# A minibinder against a Ruminococcus protein-tyrosine-phosphatase

The target, a protein-tyrosine-phosphatase from Ruminococcus: MRTEYHCHILPGIDDGAHNPEMSLEMLEMMRMQGIERVVATPHFYAHREKSVEDFLEKRKNAYNRIKENKFIKNIILGAEVAIEHGISEMKDIEKLVIMGTNLIMLELPYRSYEKWISEEIYNISAEYNLKVIIAHVHRYFEYYSSSEIERILSIKPVFQVNNEAFENRKEKRFIKNLINEEKEIVFGSDAHNLTSRKPNWDLLQKKVDVSIIETSDKMLERYANYMAVKV

The starting design, an 85-residue minibinder: MLNEFEQRDLAFYNKLKGELGAKMAGMSEAEAEAFLARFVAENPRKALRVARVFNNDPDPKLAREFARAVGLEPARFVELLRQAR

Predicted complex (target, then binder):
């Protein structure tokens, strides 16, 4: 089932779709590009949110405005969680997983690396036994050194790659190395609108072997939450 | 291979296991439960740090070893530590 892992289609909750009509047009575009399942990942900024519970209620309400759409019926709710100082200690942070999985998508700060960034990622992963997805991993080269990225990689995340990354020579090289090292990769458009940040799956399908895309498509099932409590 | 974060947490696990094992030596199971519950309430960050070690241990040997050191059943020991959340 061809899966979009990163998009901002929920109406009125973040800097993506403004209203349900825009959401529906984005979903239609994704369907025409072959997408069958969507992980909706609205931004979560701890400093802007009253609580995780309040965010989850707003997300549910936004979803309800588009759940009866005719284009893509399989919409799974997640979040793009911004790493901020202390985020791992926030009450209910583990509820921001992609629903039905133990996957949590994290966005790193666009600024000079500090060790606390990796510590927050590790703390979220280790404390709640979650598998971290690093959002648009290819964007951080401008901000982080190779050794700083390697420190983050030691946590063994899933790497979310934006489809347009294959149009950038440096980013393409990095992603090809991840593929050659058999790292876990998922793909997404990071779509926000119908123009400058629109769904772009036609671009990816010309650049990447279908077997790699199919591995991405299976990632939700690989990390499905069938957990019994372990001792 | 353990990463630097995992190595640091394992070192903390070993230190705390030694300290609590010594403090709790000779306690009945009921006394050990009460002591650990109080420790967790008073030291939630330490409890959470130890609990992270158990999540990284695919064969829950480390949880069994710590529970034995403090005189508790492994399932009950882990349950008490998780009350720090």
């Amino acid at each position: 089932m061809r899966t979009e892992y990163h998009c901002h289609i929920l109406p009125g909750i973040d800097d993506g779709a403004h209203n349900p009509e825009m959401s529906l047009e984005m979903l239609e575009m994704m369907r025409m590009q072959g997408i069958e399942r969507v992980v909706a990942t609205p931004h979560f900024y701890a400093h802007r949110e009253k609580s995780v519970e309040d965010f989850l209620e707003k997300r549910k309400n936004a979803y309800n405005r588009i759940k009866e759409n005719k284009f893509i019926k399989n919409i799974i709710l997640g979040a793009e969680v911004a790493i901020e100082h202390g985020i791992s200690e926030m009450k209910d942070i583990e509820k921001l997983v992609i629903m039905g999985t133990n996957l949590i998508m994290l966005e790193l700060p666009y600024r000079s690396y500090e060790k606390w960034i990796s510590e927050e990622i590790y703390n979220i992963s280790a404390e709640y036994n979650l598998k971290v997805i690093i959002a648009h991993v290819h964007r951080y080269f401008e901000y982080y050194s190779s050794s700083e990225i390697e420190r983050i990689l030691s946590i063994k995340p899933v790497f979310q790659v934006n489809n347009e990354a294959f149009e950038n020579r440096k980013e393409k090289r990095f992603i090809k190395n991840l593929i050659n090292e058999e790292k876990e990769i998922v793909f997404g458009s990071d779509a926000h609108n119908l123009t400058s940040r629109k769904p772009n799956w036609d671009l990816l399908q010309k650049k990447v072997d279908v077997s790699i895309i199919e591995t991405s498509d299976k990632m939700l099932e690989r990390y499905a939450n069938y957990m019994a409590v372990k001792v | 291979m353990l990463n630097e974060f995992e190595q640091r947490d394992l070192a903390f696990y070993n230190k705390l296991k030694g300290e609590l094992g010594a403090k709790m030596a000779g306690m009945s199971e009921a006394e050990a439960e009460a002591f650990l519950a109080r420790f967790v309430a008073e030291n939630p960050r330490k409890a959470l740090r130890v609990a992270r070690v158990f999540n990284n241990d695919p064969d829950p040997k480390l949880a069994r070893e710590f529970a034995r050191a403090v005189g508790l059943e492994p399932a009950r020991f882990v349950e008490l530590l998780r009350q720090a959340r």

The site centered on the target helix spanning Ser118 to Tyr128, with Arg151 to Lys156 and the C-terminal tail nearby. Binder helix 1 lay against the target's Tyr122, helix 3 met its Ala126 and Glu127, and helix 5 reached its Val231.

All structures and changes in binding were computational predictions, unconfirmed by experiment. Each mutant was made from, and compared with, the best design so far, called the working design.

## Helix 1 and the target's Tyr122

The first mutant combined Glu6Pro and Arg8Asn. Binder Glu6 had rested on the target's Tyr122, while Arg8 had formed a salt bridge to target Glu119, close to the like charge of target Lys115. The pair underperformed badly in silico, and no reliable binding pose emerged. Proline may have disturbed the helix, and asparagine cannot form a salt bridge, but these effects were not separated.

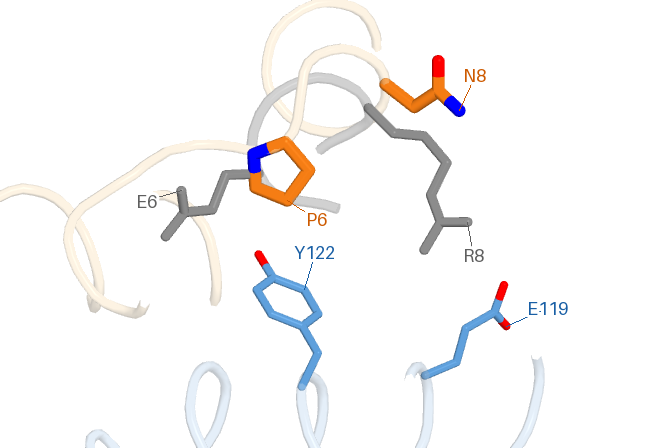
Arg8Asn and Glu6Pro are overlaid on the earlier pose near target Glu119 and Tyr122, with old side chains gray, new ones orange and target residues blue. Throughout, dashed lines are the polar contacts of just the one model drawn; the text follows the consensus of the predictions, so the two can differ.

Asn3Tyr and Asp9Asn replaced binder residues that had hydrogen-bonded to the target's Ser154 backbone and Tyr122, respectively. This mutant fell far below the working design and could not be placed with confidence. Added bulk at position 3 or lost charge at position 9 could have been responsible.

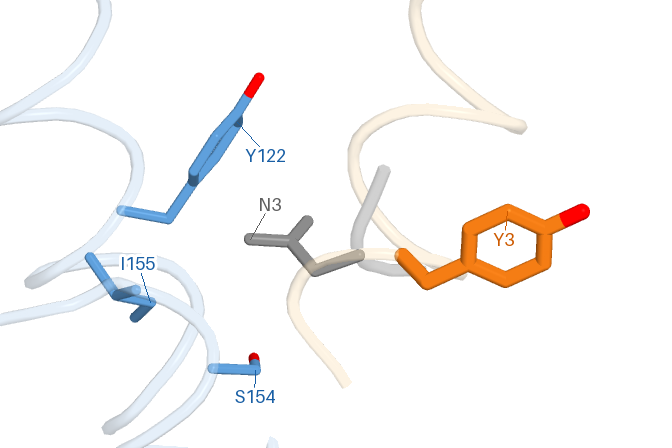
Asn3Tyr is overlaid on the earlier pose beside target Tyr122, Ser154 and Ile155.

## Helix 3 and its flanking contacts

Arg49His changed a helix 3 residue that had made no lasting contact with the target. The mutant greatly outperformed the start in silico and became the working design. His49 hydrogen-bonded to target Tyr122 and sat against target Ala126. The pose also shifted: binder Glu6 left target Tyr122 for a salt bridge with target Lys156, binder Arg8 settled against that tyrosine, and binder Phe5 drew away from target Ser118 and Glu119. A compact polar ring probably fitted here better than a long, charged chain.

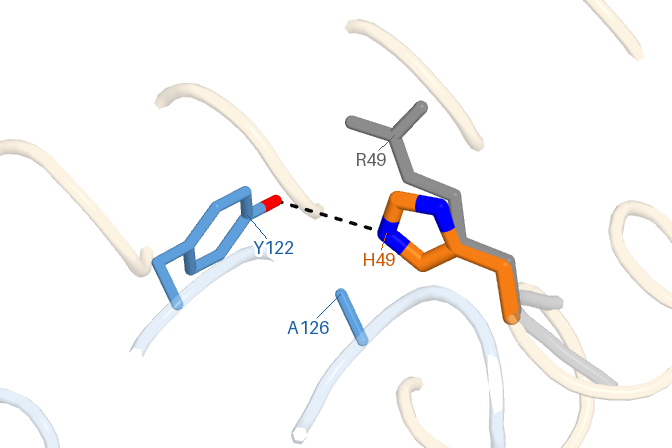
Arg49His is shown with target Tyr122 and Ala126, the old binder superimposed on the new pose.

Phe54Ala and Arg82Glu altered binder residues that had touched Val229 and Met227, respectively, in the target's tail. The mutant performed about level with the working design and was not kept. Both replacements still reached their partners, although binder Arg45 and Asn55 lost some contacts. The tail seemed to tolerate quite different side chains at these positions.

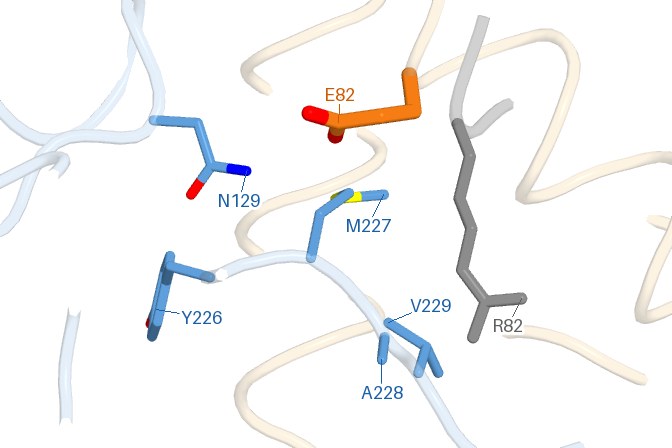
Arg82Glu is shown with target Asn129 and Tyr226 through Val229.

Phe5Leu came with Phe54Ser. Binder Phe5 had nestled against the target's Tyr122 and Ile155, and Phe54 against its Val229. In silico, the mutant underperformed by a wide margin, with no dependable pose. Since position 54 had tolerated alanine, suspicion fell on the loss of the ring at position 5, though a polar serine could have carried its own cost.

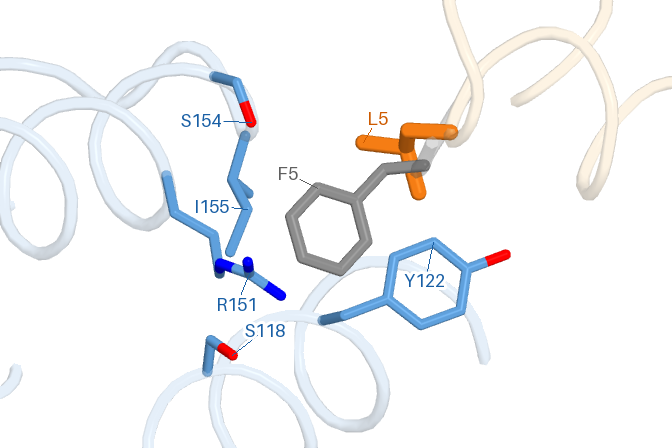
Phe5Leu is overlaid on the earlier pose near target Tyr122, Arg151 and Ile155.

Leu48Arg was paired with Pro60Gly. Binder Leu48 had leaned on target Tyr128 and Asn129, while Pro60, in a binder loop, had grazed target Lys230 and Val231. The result was a large underperformance. Arg48 formed a salt bridge with target Glu127, but binder His49 lost its hydrogen bond to target Tyr122, and packing on target Tyr128 was lost. The new charge pair may have come at the expense of a better overall fit.

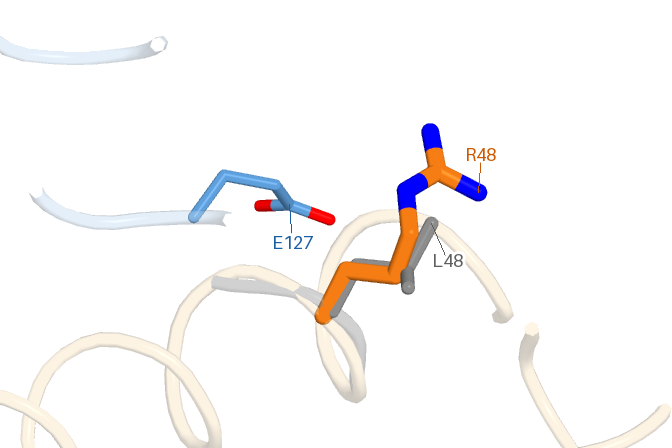
Leu48Arg is shown with target Glu127, the old binder superimposed on the new pose.

## Helix 1 and the surface around target Ser154 and Tyr122

Glu6Trp removed the binder carboxylate that had paired with target Lys156. On its own, it underperformed severely in silico and left the pose uncertain. A large neutral ring probably suited this spot poorly, through lost charge attraction, crowding or both.

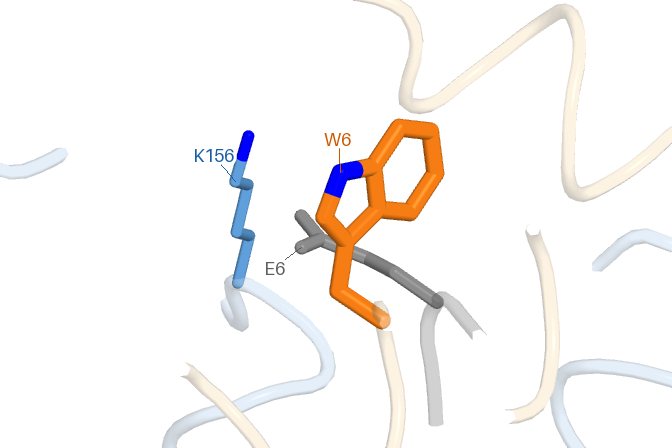
Glu6Trp is shown beside target Lys156.

Asn3His and Phe5His put histidines where the binder had bonded to the target's Ser154 backbone and covered its Tyr122 and Ile155. The working design far outperformed this mutant, for which no convincing pose was found. Histidine is smaller and more polar than phenylalanine and may have matched the hydrophobic patch poorly, but the change at position 3 could also have mattered.

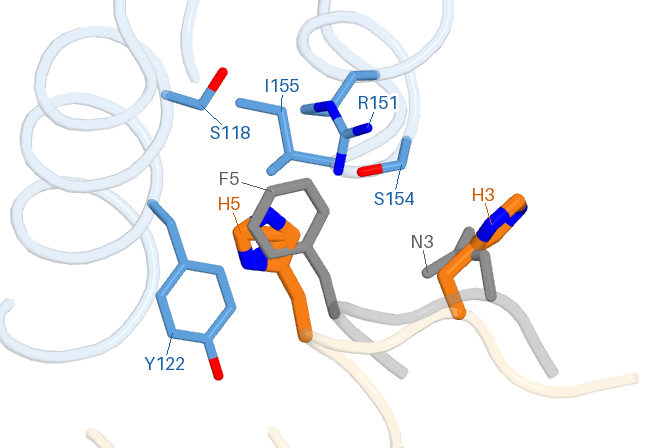
Phe5His and Asn3His are shown with target Tyr122, Ser154 and Ile155.

Asp9Ile was combined with Arg52Gln in helix 3. Binder Asp9 had hydrogen-bonded to target Tyr122, and Arg52 had bonded to target Ser125 while lying across target Ala126 and Asn129. This mutant underperformed heavily and had no trustworthy placement. Isoleucine's side chain cannot accept the tyrosine's hydrogen bond, and glutamine has less reach than arginine, so either could have contributed.

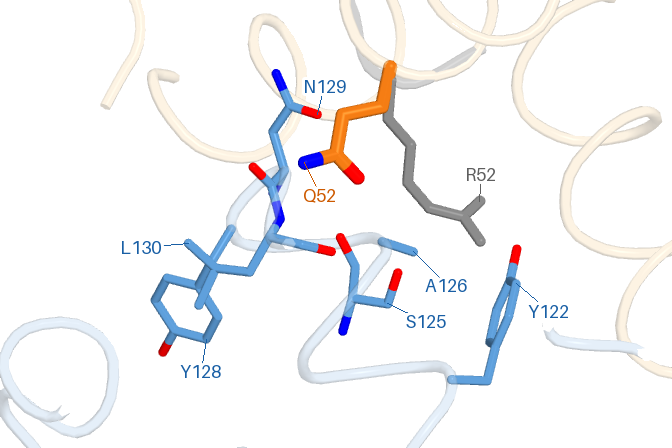
Arg52Gln is overlaid on the earlier pose near target Ser125, Ala126 and Asn129.

## Helices 3 and 5, from the central helix to the target's tail

Arg82Ile changed a helix 5 residue that had rested on target Met227. Performance in silico was essentially unchanged, and the working design kept its arginine. Ile82 touched the same methionine, which suggested that this position supplied packing and did not need a positive charge.

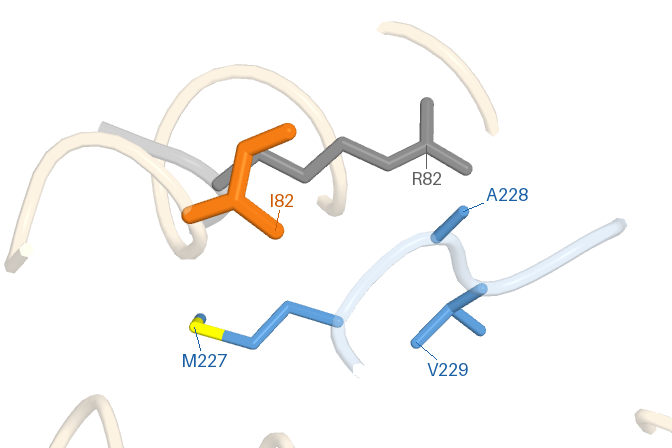
Arg82Ile is shown with target Met227, Ala228 and Val229.

His49Phe exchanged the ring that had bonded to target Tyr122 and touched target Ala126. The mutant underperformed. Phe49 still met the alanine but could make no side-chain hydrogen bond, so histidine's advantage probably came partly from its polar ring nitrogens.

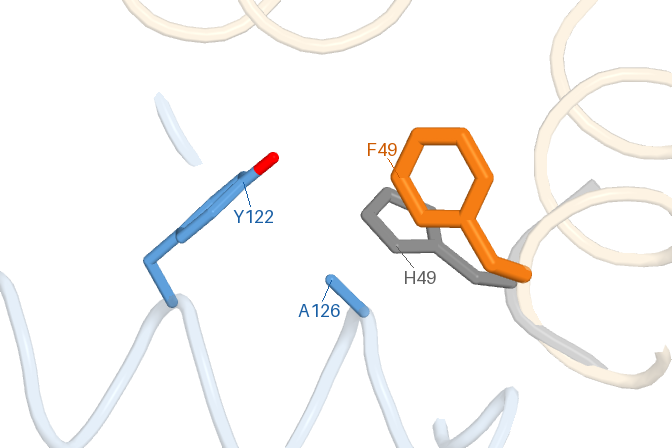
His49Phe is shown with target Tyr122 and Ala126.

Arg45Leu replaced a binder residue that had formed a salt bridge with target Glu127 and had both bonded to and lain against target Tyr128. It underperformed sharply in silico. Leu45 kept only the packing on the tyrosine, and binder His49 lost its bond to target Tyr122. Nonpolar contact alone apparently could not stand in for arginine's charged tip.

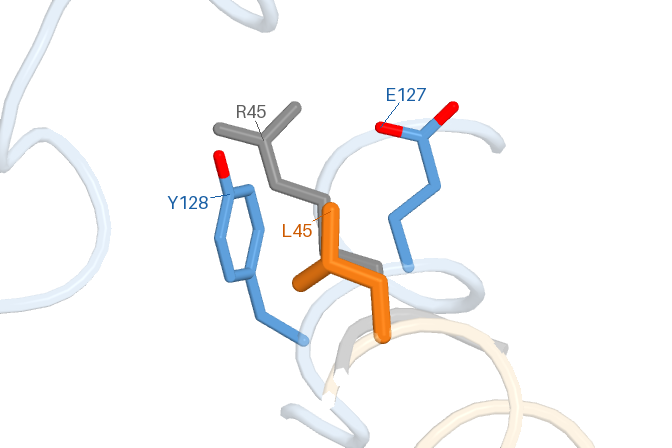
Arg45Leu is shown with target Glu127 and Tyr128.

Ala51Leu came with Pro60Gly. Binder Ala51 had only brushed target Asn129, as Pro60 had the end of the target's tail. The pair outperformed the working design in silico, and both mutations were carried forward. The new residues themselves made only glancing contact, but the binder's Pro58 backbone now bonded to target Lys230, and its Arg64 to the backbone of target Val231, while its Asn55 and Val78 lost some tail contacts. A more flexible loop or a larger side chain may have reseated the tail, though neither mutation was tested alone.

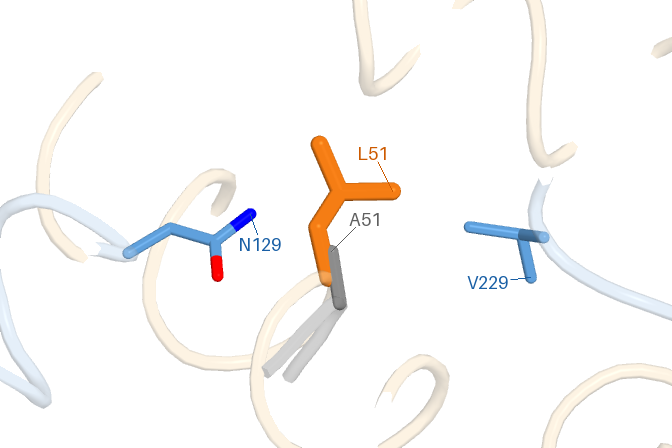
Ala51Leu is shown with target Asn129 and Val229.

Arg45Met again replaced the arginine that had engaged target Glu127 and Tyr128. This mutant underperformed the new working design. Met45 lay against both residues without the salt bridge or hydrogen bond, which, as with leucine, pointed to a role for arginine's polar end.

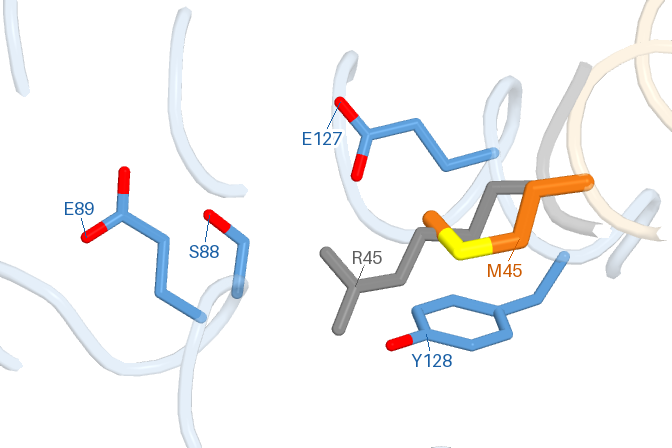
Arg45Met is shown with target Ser88, Glu89, Glu127 and Tyr128.

## The binder's N-terminus and target Arg151 to Ile155

Phe5Val shrank the side chain that had sat among target Tyr122, Arg151 and Ile155. Valine underperformed phenylalanine in silico. It touched target Tyr122, Ser154 and Ile155 but no longer Arg151, and the tail hydrogen bonds from binder Pro58 and Arg64 disappeared. A small, branched side chain probably filled this patch less well than a broad ring.

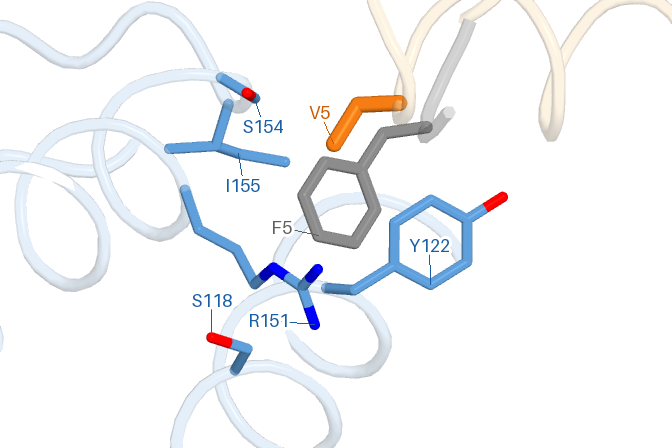
Phe5Val is shown with target Tyr122, Arg151, Ser154 and Ile155.

Glu4Asp shortened a binder residue that had paired with target Arg151 while lying near the like charge of target Glu119. The mutant underperformed, even though Asp4 kept the salt bridge and escaped that repulsion. The local contacts did not explain this, though aspartate's weaker preference for helices might have played a part.

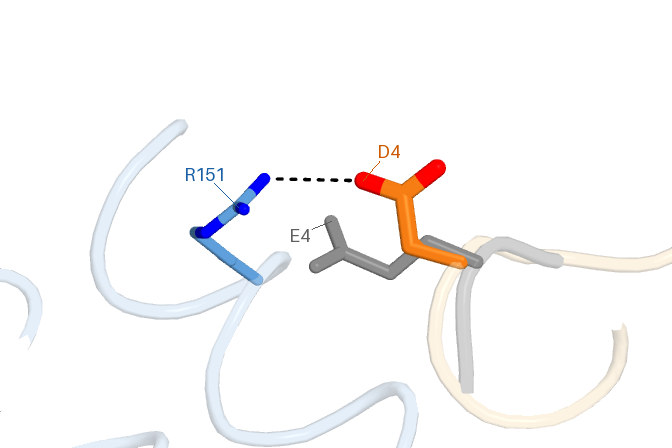
Glu4Asp is shown beside target Arg151.

Asn3Asp was joined by Leu51Ala. Binder Asn3 had bonded to the backbone of target Ser154, and Leu51 had skimmed target Asn129 and Val229. Together the mutations underperformed by a large margin in silico. Asp3 touched the serine without bonding to it, Ala51 met target Met227, and binder Pro58 and Arg64 lost their tail hydrogen bonds. Unlike asparagine, a charged aspartate cannot donate a hydrogen bond to a backbone carbonyl, a plausible cause that could not be separated from the loss of leucine.

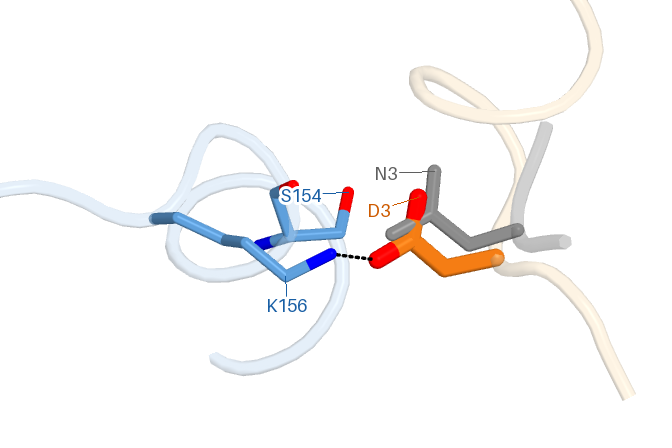
Asn3Asp is shown with target Ser154 and Lys156.

## Helix 3 over target Ser125

Arg52Tyr replaced the binder arginine that had bonded to target Ser125 and stretched across it and target Ala126 and Asn129. The mutant outperformed the working design in silico and took its place. Tyr52 covered the same residues without the hydrogen bond. Binder Asn55 gained contact with target Met227 and a bond to the backbone of target Ala228, while the tail bonds from binder Pro58 and Arg64 were lost. A flat, rigid ring may have covered this surface better than a flexible chain.

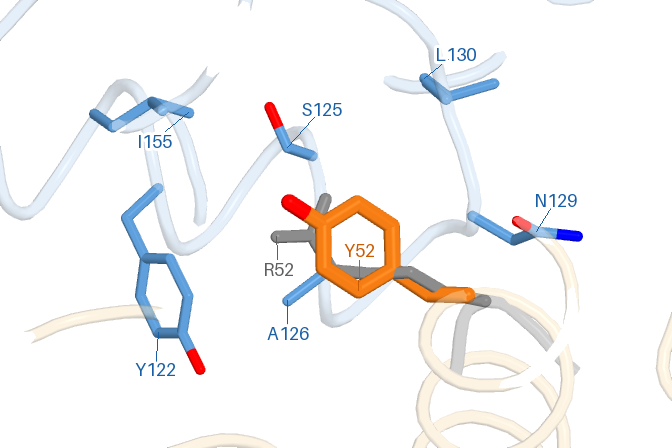
Arg52Tyr is shown with target Ser125, Ala126 and Asn129.

## The whole interface

The best design carried Arg49His, Ala51Leu, Arg52Tyr and Pro60Gly. It far outperformed the start in silico, and its interface was predicted with confidence.

Its sequence: MLNEFEQRDLAFYNKLKGELGAKMAGMSEAEAEAFLARFVAENPRKALHVLYVFNNDPDGKLAREFARAVGLEPARFVELLRQAR

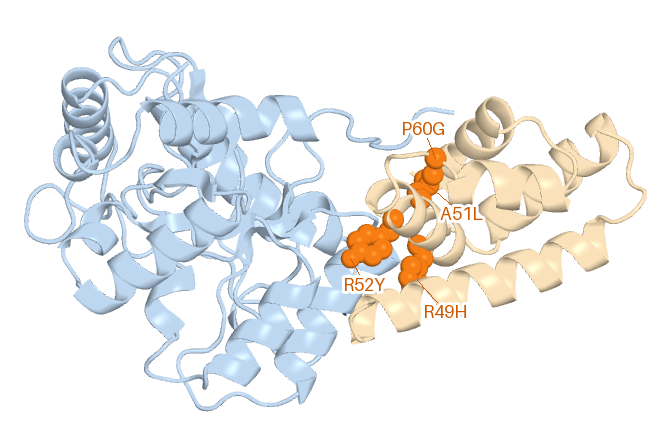
The final complex is shown with the target pale blue, the binder pale orange and side chains that differ from the start as orange spheres.

The predictions favored a binder that surrounded the target's Tyr122, using a broad hydrophobic ring at position 5 and a hydrogen-bonding histidine at 49. Binder Arg8 and Asp9 also met that tyrosine, and binder Asn3 held the target's Ser154 backbone, although none of these was changed alone. Glutamates at binder positions 4 and 6 suited the target's Arg151 and Lys156.

Along binder helix 3, the predictions preferred arginine at 45, though it showed only packing in the final model, and tyrosine at 52, with Leu48 retained against target Tyr128. Binder Leu51 and Gly60 were favored as a pair, while positions 54 and 82, facing the tail, appeared more permissive. The predictions argued against shrinking binder Phe5, shortening Glu4, or trading the polar groups at positions 6, 45 and 49 for hydrophobic side chains.